# Designing a minibinder against Salmonella typhi PhsB

The target is PhsB, the electron transfer subunit of thiosulfate reductase from Salmonella typhi.

Target sequence: MNHLTNQYVMLHDEKRCIGCQACTVACKVLNDVPEGFSRVQVQIRAPEQASNALTHFQFVRVSCQHCENAPCVSVCPTGASYRDENGIVQVDKSRCIGCDYCVAACPFHVRYLNPQTGVADKCNFCADTRLAAGQSPACVSVCPTDALKFGRLDESEIQRWVGQKEVYRQQEARSGAVSLYRRKEVHQEGKA

Starting binder sequence: PTPEEIQREIERLIDEVQRRTKEASERGQRGDISLKEIKEVFAELKILGKRIIELKELKEALN

Predicted structure:
Amino acid sequence: MNHLTNQYVMLHDEKRCIGCQACTVACKVLNDVPEGFSRVQVQIRAPEQASNALTHFQFVRVSCQHCENAPCVSVCPTGASYRDENGIVQVDKSRCIGCDYCVAACPFHVRYLNPQTGVADKCNFCADTRLAAGQSPACVSVCPTDALKFGRLDESEIQRWVGQKEVYRQQEARSGAVSLYRRKEVHQEGKA
Amino acid sequence: PTPEEIQREIERLIDEVQRRTKEASERGQRGDISLKEIKEVFAELKILGKRIIELKELKEALN
Repeated sequence: MNHLTNQYVMLHDEKRCIGCQACTVACKVLNDVPEGFSRVQVQIRAPEQASNALTHFQFVRVSCQHCENAPCVSVCPTGASYRDENGIVQVDKSRCIGCDYCVAACPFHVRYLNPQTGVADKCNFCADTRLAAGQSPACVSVCPTDALKFGRLDESEIQRWVGQKEVYRQQEARSGAVSLYRRKEVHQEGKA
Repeated sequence: PTPEEIQREIERLIDEVQRRTKEASERGQRGDISLKEIKEVFAELKILGKRIIELKELKEALN
């Protein structure tokens, strides 16, 4: 139990995601994310000509990947950006000087400089609010199709995902992205 | 029902969820909604979400 209990992971089921943005809204409300900014992006992967129906598109939900070799940590001049013992990449707001280097370095573009606080902001799995209270992240709690799952890597449900061949991690920049994604196959559905 | 009829119902339900989510987002921008209130709104939408998943599974079973 102990060797994996410190590592949290978010699971993204692209077969279930409908692109509704409920996760984005809940995140902004809970975390006081200012207008015009977001910790979460929901993007379209599949070409529109593969299908005319919205439900035939594949949606990719991108937030902080809590990377094992995080560029945002490497470029941080004060140590404000760091990876904690639970596998969460954190921002210590008291050490952040607002230099914007981490925003530029993130290959997923999921950090922003919060104009109200003057410091970097991103997904932290709601660690200081919901996780501290024994609750799942706001995005998980509101997802209407249960496309998001959250837990420790050694949990049986999470391990069942790790073994599936359609499950992948984002590979950009070899940053060691941790979040898991289950892919929806789109090319044959678009012709049916 | 045909796969096409199932698909149209899925699309209608997704549009409904997206519309109500947009309304909640606009209230959030105005400061008119608390986290407690947003949880209540999305609890209602989870009913629609279950129905969407059930219809997707039905459509796959007909193939």

All structures and outcomes below are computed by a structural model, so they are plausible but untested by experiment.

## Round 1: I53M

Ile53, in the binder's second helix, becomes methionine. The model cannot place the starting design reliably on the target, so the isoleucine has no assignable contacts.

Predicted binding is unchanged, and the starting design remains the running best. The placement is still uncertain, which suggests that this exchange of hydrophobic side chains supplies no anchor.

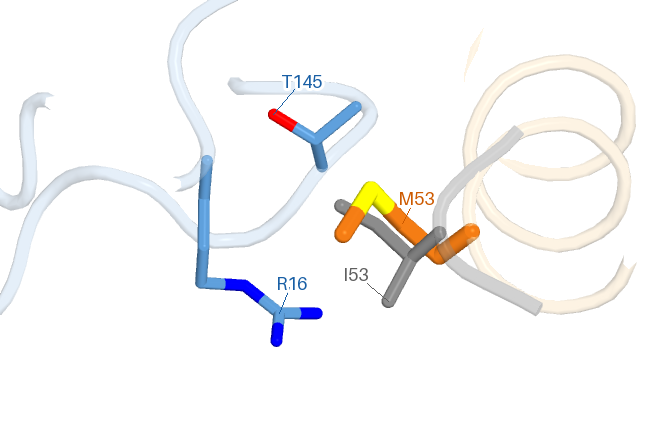
I53M near target Arg16 and Thr145, with the old side chain in gray, the new one in orange and target residues in blue. These views use one predicted model apiece and draw its polar contacts as dashes; the text goes by what most predictions agree on, which may be fewer bonds.

## Round 2: S25G, K39L and K56M

Binder Ser25 in helix 1 becomes glycine, while Lys39 and Lys56 in helix 2 become leucine and methionine. None has defined contacts beforehand.

The variant ranks far higher and becomes the running best. Gly25 just grazes target Val25, Leu39 brushes target Val142, and Met56 has no consistent partner. Less bulk and charge beside hydrophobic target residues may help the binder settle, but such light contacts explain little, and no single substitution can take the credit.

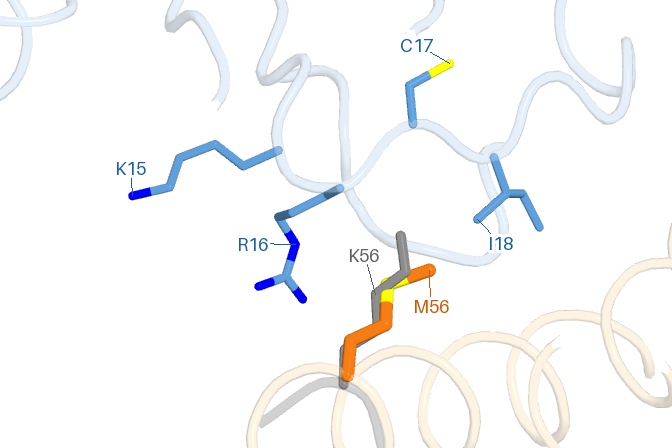
K56M with target Lys15, Arg16, Cys17 and Ile18.

## Round 3: F42V and L45Y

In binder helix 2, valine replaces Phe42, which rests against target Ala22, Val25 and Val142. Tyrosine replaces Leu45, which only skims target Pro144.

The pair is predicted to be severely damaging and is dropped. Val42 reaches only target Val142, while Tyr45 meets target Ala22 and Pro144, and contacts shift elsewhere too. Valine probably leaves the hydrophobic patch underfilled, though the tyrosine may share the blame.

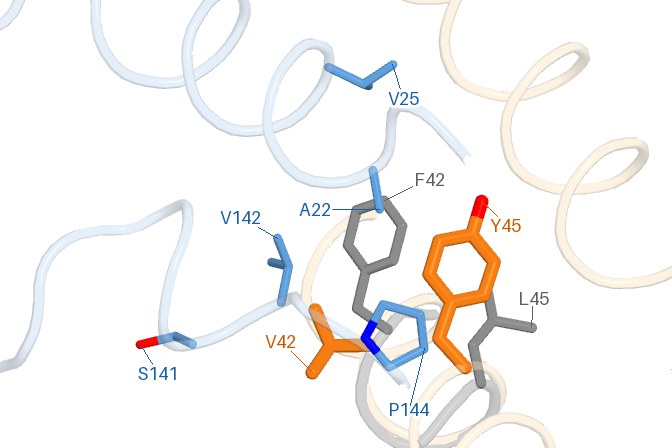
F42V and L45Y with target Ala22, Val25, Ser141, Val142 and Pro144.

## Round 4: Q29E

Gln29 in binder helix 1, which lies against target Glu35, becomes glutamate.

The modelled interaction gets slightly stronger, and Q29E is carried forward. Glu29 forms a salt bridge with target Lys28 while staying next to target Glu35. Repulsion between the two glutamates may offset part of the new attraction, which would fit the small gain.

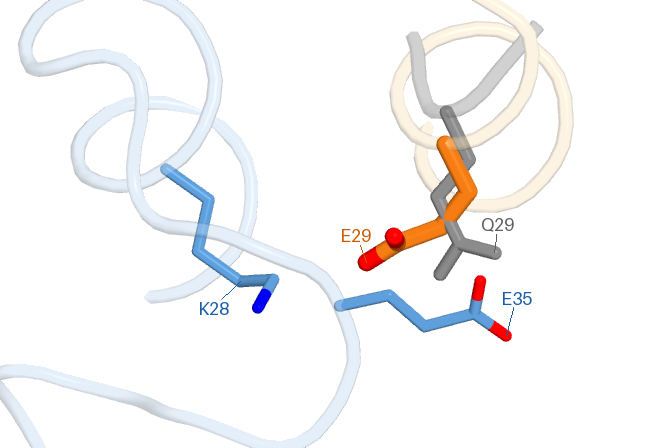
Q29E with target Lys28 and Glu35.

## Round 5: Q18W and L35K

Binder Gln18 in helix 1, touching target Cys20, becomes tryptophan. Leu35 in helix 2, touching target Leu30, becomes lysine.

Predicted binding is improved, and both substitutions join the running best. Trp18 spreads across target Ile18, Gly19, Cys20, Leu54 and Phe59 and hydrogen bonds to the Ile18 backbone. Lys35 lies along target Val29 and Leu30 and forms a salt bridge with target Asp32. Each side chain combines nonpolar packing with a polar interaction, so either or both could account for the gain.

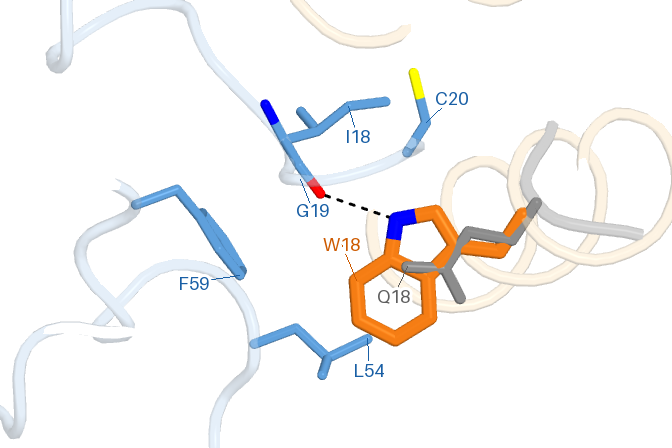
Q18W with target Ile18, Gly19, Cys20, Leu54 and Phe59.

## Round 6: I38L

Leucine replaces Ile38 in binder helix 2, which sits against target Val25, Val29 and Leu30.

The substitution is predicted to be tolerated but brings no gain and is not kept. Leu38 retains target Val29 and trades its other partners for target Ala26. This hydrophobic face of the target helix seems to accept either shape.

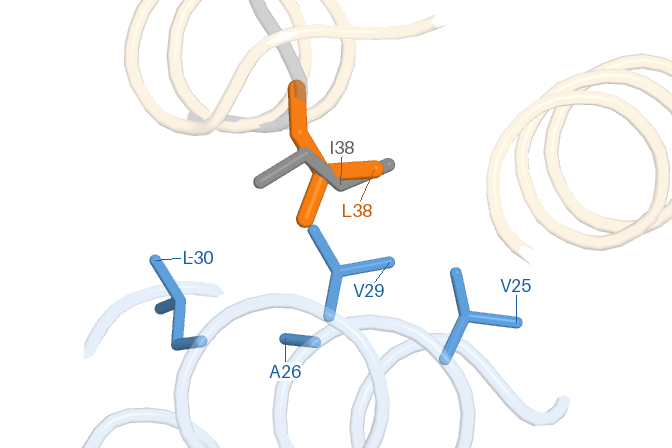
I38L with target Val25, Ala26, Val29 and Leu30.

## Round 7: T21V, E29Q and I38L

Binder Thr21 in helix 1, against target Gln21 and Ala22, becomes valine. Glu29, paired with target Lys28, returns to glutamine, and Ile38, on target Val25, Val29 and Leu30, becomes leucine.

The variant ranks about level, so the running best stands. Val21 adds contact with target Cys20, Gln29 exchanges the salt bridge for a hydrogen bond to target Glu35, and Leu38 shifts as before. Small gains and losses may cancel.

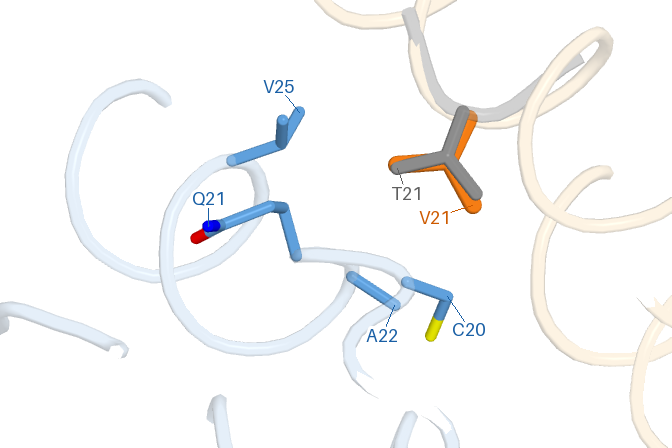
T21V with target Cys20, Gln21, Ala22 and Val25.

## Round 8: F42K and I53R

Binder Phe42, now covering target Ala22, Val25, Ala26 and Val142, becomes lysine. Ile53, against target Arg16 and Thr145, becomes arginine.

This design is expected to be a much weaker binder and is set aside. The model no longer finds a reliable placement, so there are no new contacts to read. A charge in the hydrophobic patch is a likely cost, and repulsion between Arg53 and target Arg16 could add to it.

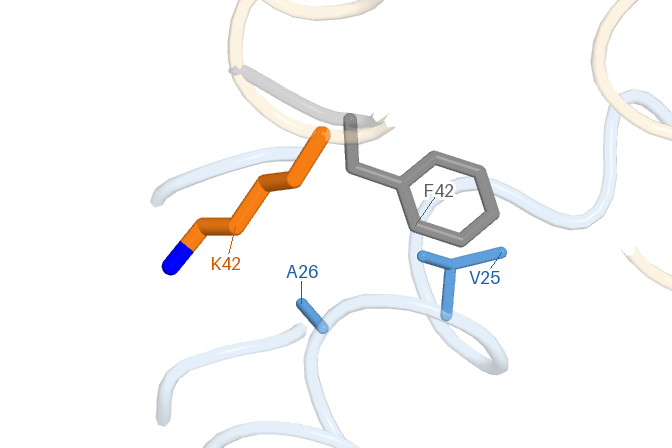
F42K with target Val25 and Ala26, showing the old binder overlaid on the new pose.

## Round 9: I52K

Ile52 in binder helix 2, in contact with target Ile18, becomes lysine.

Predicted binding is essentially unchanged, and isoleucine stays. Lys52 still leans on target Ile18, probably because its hydrocarbon stem can do the packing while its charged tip stays in water.

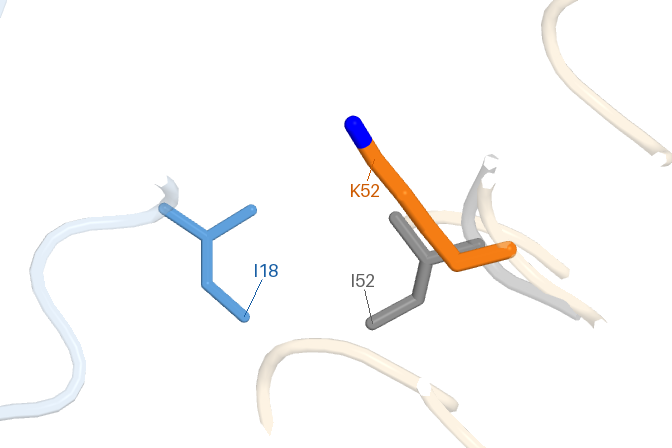
I52K with target Ile18.

## Round 10: E29W and I53Y

Tryptophan replaces binder Glu29, the neighbor of target Lys28 and Glu35. Tyrosine replaces Ile53, which touches target Arg16 and Thr145.

The modelled interaction gets weaker, and neither is kept. Trp29 rests on target Lys28 without a salt bridge, while Tyr53 hydrogen bonds to target Arg16 but loses Thr145. Binder Trp18 also loses target Phe59, and Ile38 and Leu39 lose target Leu30. One or both rings may disturb the wider fit.

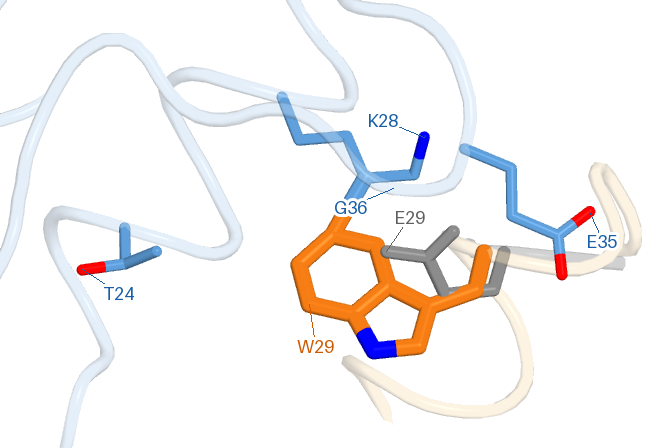
E29W with target Thr24, Lys28, Glu35 and Gly36.

## Round 11: K35W

Binder Lys35, which runs along target Val29 and Leu30 to pair with Asp32, becomes tryptophan.

The ranking hardly moves, and lysine is retained. Trp35 contacts target Ala26, Leu30, Arg130 and Ala138. Broader packing appears to make up for the lost salt bridge.

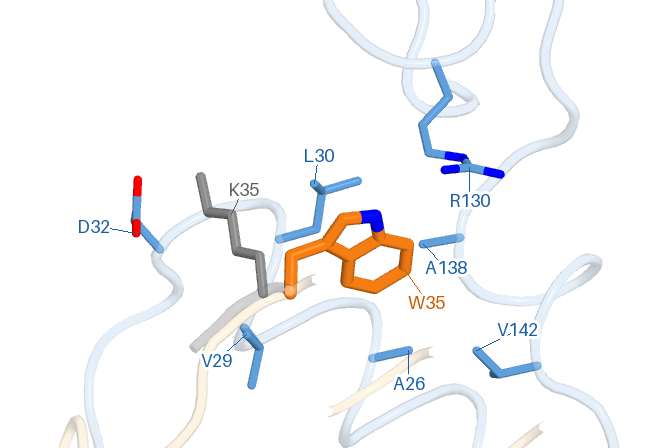
K35W with target Ala26, Val29, Leu30, Asp32, Arg130, Ala138 and Val142.

## Round 12: I53M and M56Y

Binder Ile53, on target Arg16 and Thr145, becomes methionine. Met56, now in glancing contact with target Ile18 and Thr55, becomes tyrosine.

The pair is predicted to be tolerated, with no advantage over the running best, which stays. Met53 keeps the same partners, and Tyr56 finds no lasting one. Methionine seems an adequate stand-in for isoleucine, while position 56 probably contributes little directly.

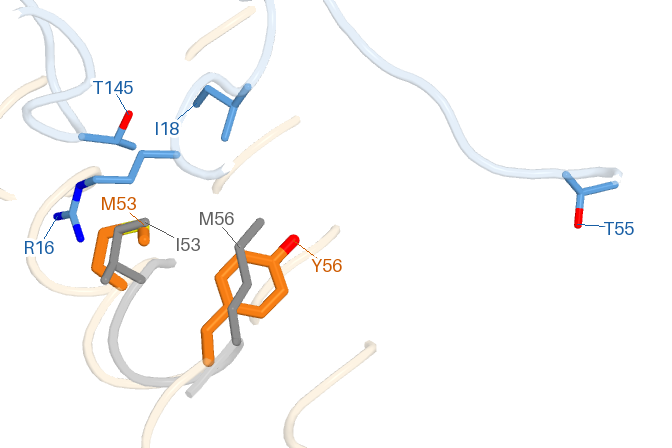
I53M and M56Y with target Arg16, Ile18, Thr55 and Thr145.

## Round 13: W18H and G25S

Histidine replaces binder Trp18, which spans target Ile18 to Cys20, Leu54 and Phe59. Gly25, just within reach of target Val25, returns to serine.

Predicted binding is about the same, and neither substitution is adopted. His18 keeps the hydrogen bond to the target Ile18 backbone and contacts with target Gly19, Cys20 and Leu54. Ser25 fits against target Val25, and binder Glu29 loses its salt bridge. A smaller ring with a hydrogen bond donor may suffice at 18, and glycine is apparently not essential at 25.

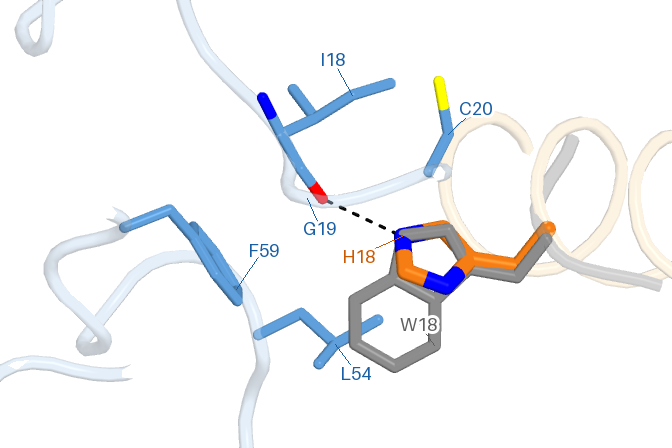
W18H with target Ile18, Gly19, Cys20, Leu54 and Phe59.

## Round 14: D15W

Asp15 in binder helix 1, which scarcely reaches target Leu54, becomes tryptophan.

The modelled interaction holds steady, and aspartate stays. Trp15 settles against target Leu54, but binder Trp18 loses target Gly19 and Phe59. The new contact may come at its neighbor's expense.

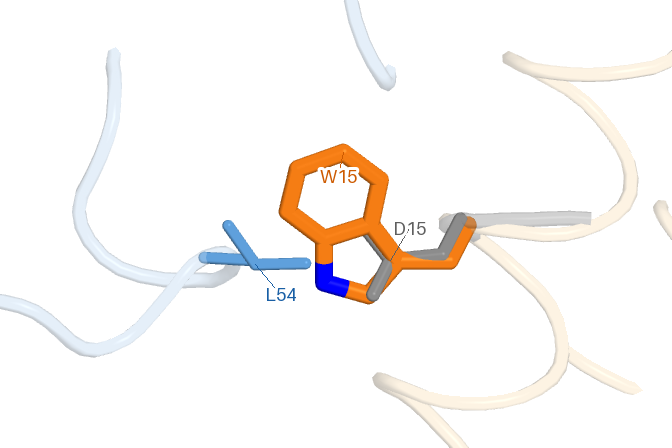
D15W with target Leu54.

## Round 15: Q7S and T21N

In binder helix 1, Gln7, hydrogen bonded to target Thr55, becomes serine. Thr21, against target Gln21 and Ala22, becomes asparagine.

Predicted binding is reduced, and the pair is dropped. Ser7 makes no persistent contact, while Asn21 hydrogen bonds to the backbone of target Cys20 and Gln21. Binder Lys35 also loses its salt bridge to target Asp32. Serine may be too short, or asparagine's new bonds may not repay the cost of stripping water from its amide.

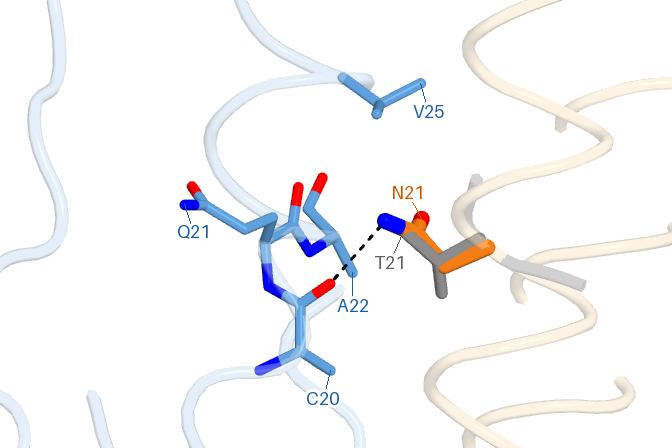
T21N with target Cys20, Gln21, Ala22 and Val25.

## Round 16: F42M and G49T

Binder Phe42, on target Ala22, Val25, Ala26 and Val142, becomes methionine. Gly49, also in helix 2 and lightly touching target Pro144 and Thr145, becomes threonine.

The variant ranks far lower and is not kept. Met42 retains all of those partners but target Ala26. Thr49 presses against target Pro144 and Thr145 and hydrogen bonds to the proline's backbone, while binder Gln7 loses target Thr55, and Glu11 and Ile14 lose target Leu54. Methionine may fill the patch less well than a ring, or added bulk at 49 may tilt the binder.

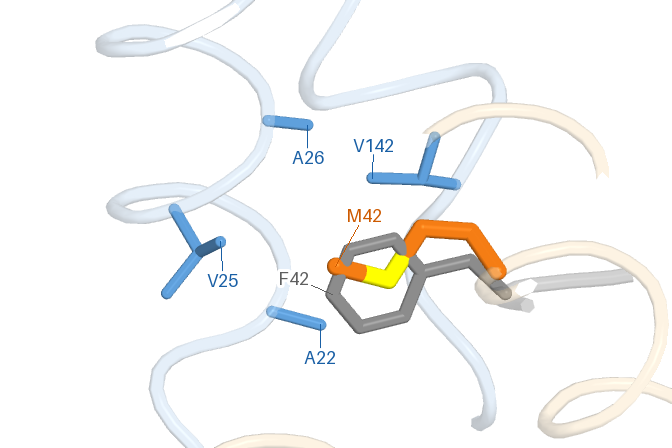
F42M with target Ala22, Val25, Ala26 and Val142.

## What the predictions favor

The best design overall comes from round 5 and carries Q18W, S25G, Q29E, L35K, K39L and K56M. It ranks far above the start, with a confidently predicted interface.

Final binder sequence: PTPEEIQREIERLIDEVWRRTKEAGERGERGDISKKEILEVFAELKILGKRIIELMELKEALN

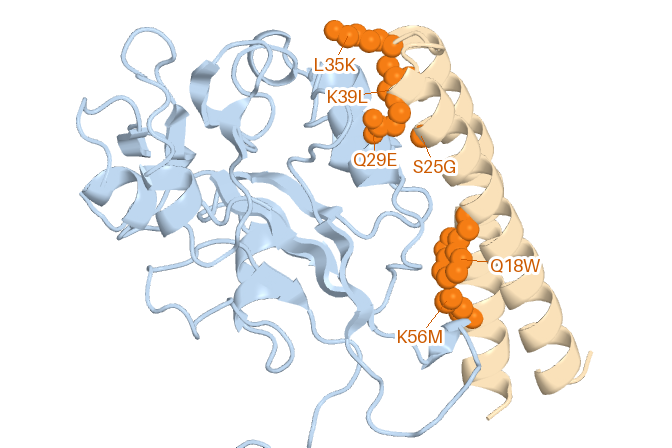
The final complex, with the target in pale blue, the binder in pale orange and side chains that differ from the start as orange spheres.

The predictions favor a hydrophobic center, with binder Phe42 on target Ala22, Val25, Ala26 and Val142. Beside it, isoleucine or leucine suits position 38, and Leu39 meets target Leu30. Every variant lacking Phe42 ranks far lower, although each also carries a second substitution.

On binder helix 1, they favor a hydrogen-bonding ring at 18, tryptophan or possibly histidine, against the target's Ile18 to Cys20 loop. Binder Ile14, Val17 and Ile52 add packing on target Ile18, though lysine also serves at 52. Threonine or valine fits at binder position 21, and isoleucine or methionine at 53.

Polar contacts complete the modelled interface: binder Gln7 with target Thr55, Glu29 with target Lys28, Lys35 with target Asp32, and Lys46 with target Asp146. Glutamate at 29 offers only a slight advantage, and tryptophan does about as well as lysine at 35.

Above all, the predictions argue against replacing binder Phe42. They also suggest caution with tyrosine at 45, threonine at 49, arginine at 53, large rings at 29 and 53 together, and Ser7 with Asn21, all seen only in paired substitutions. Several lower-ranking variants gain hydrogen bonds, so a new contact needs to be weighed against what the rest of the interface loses.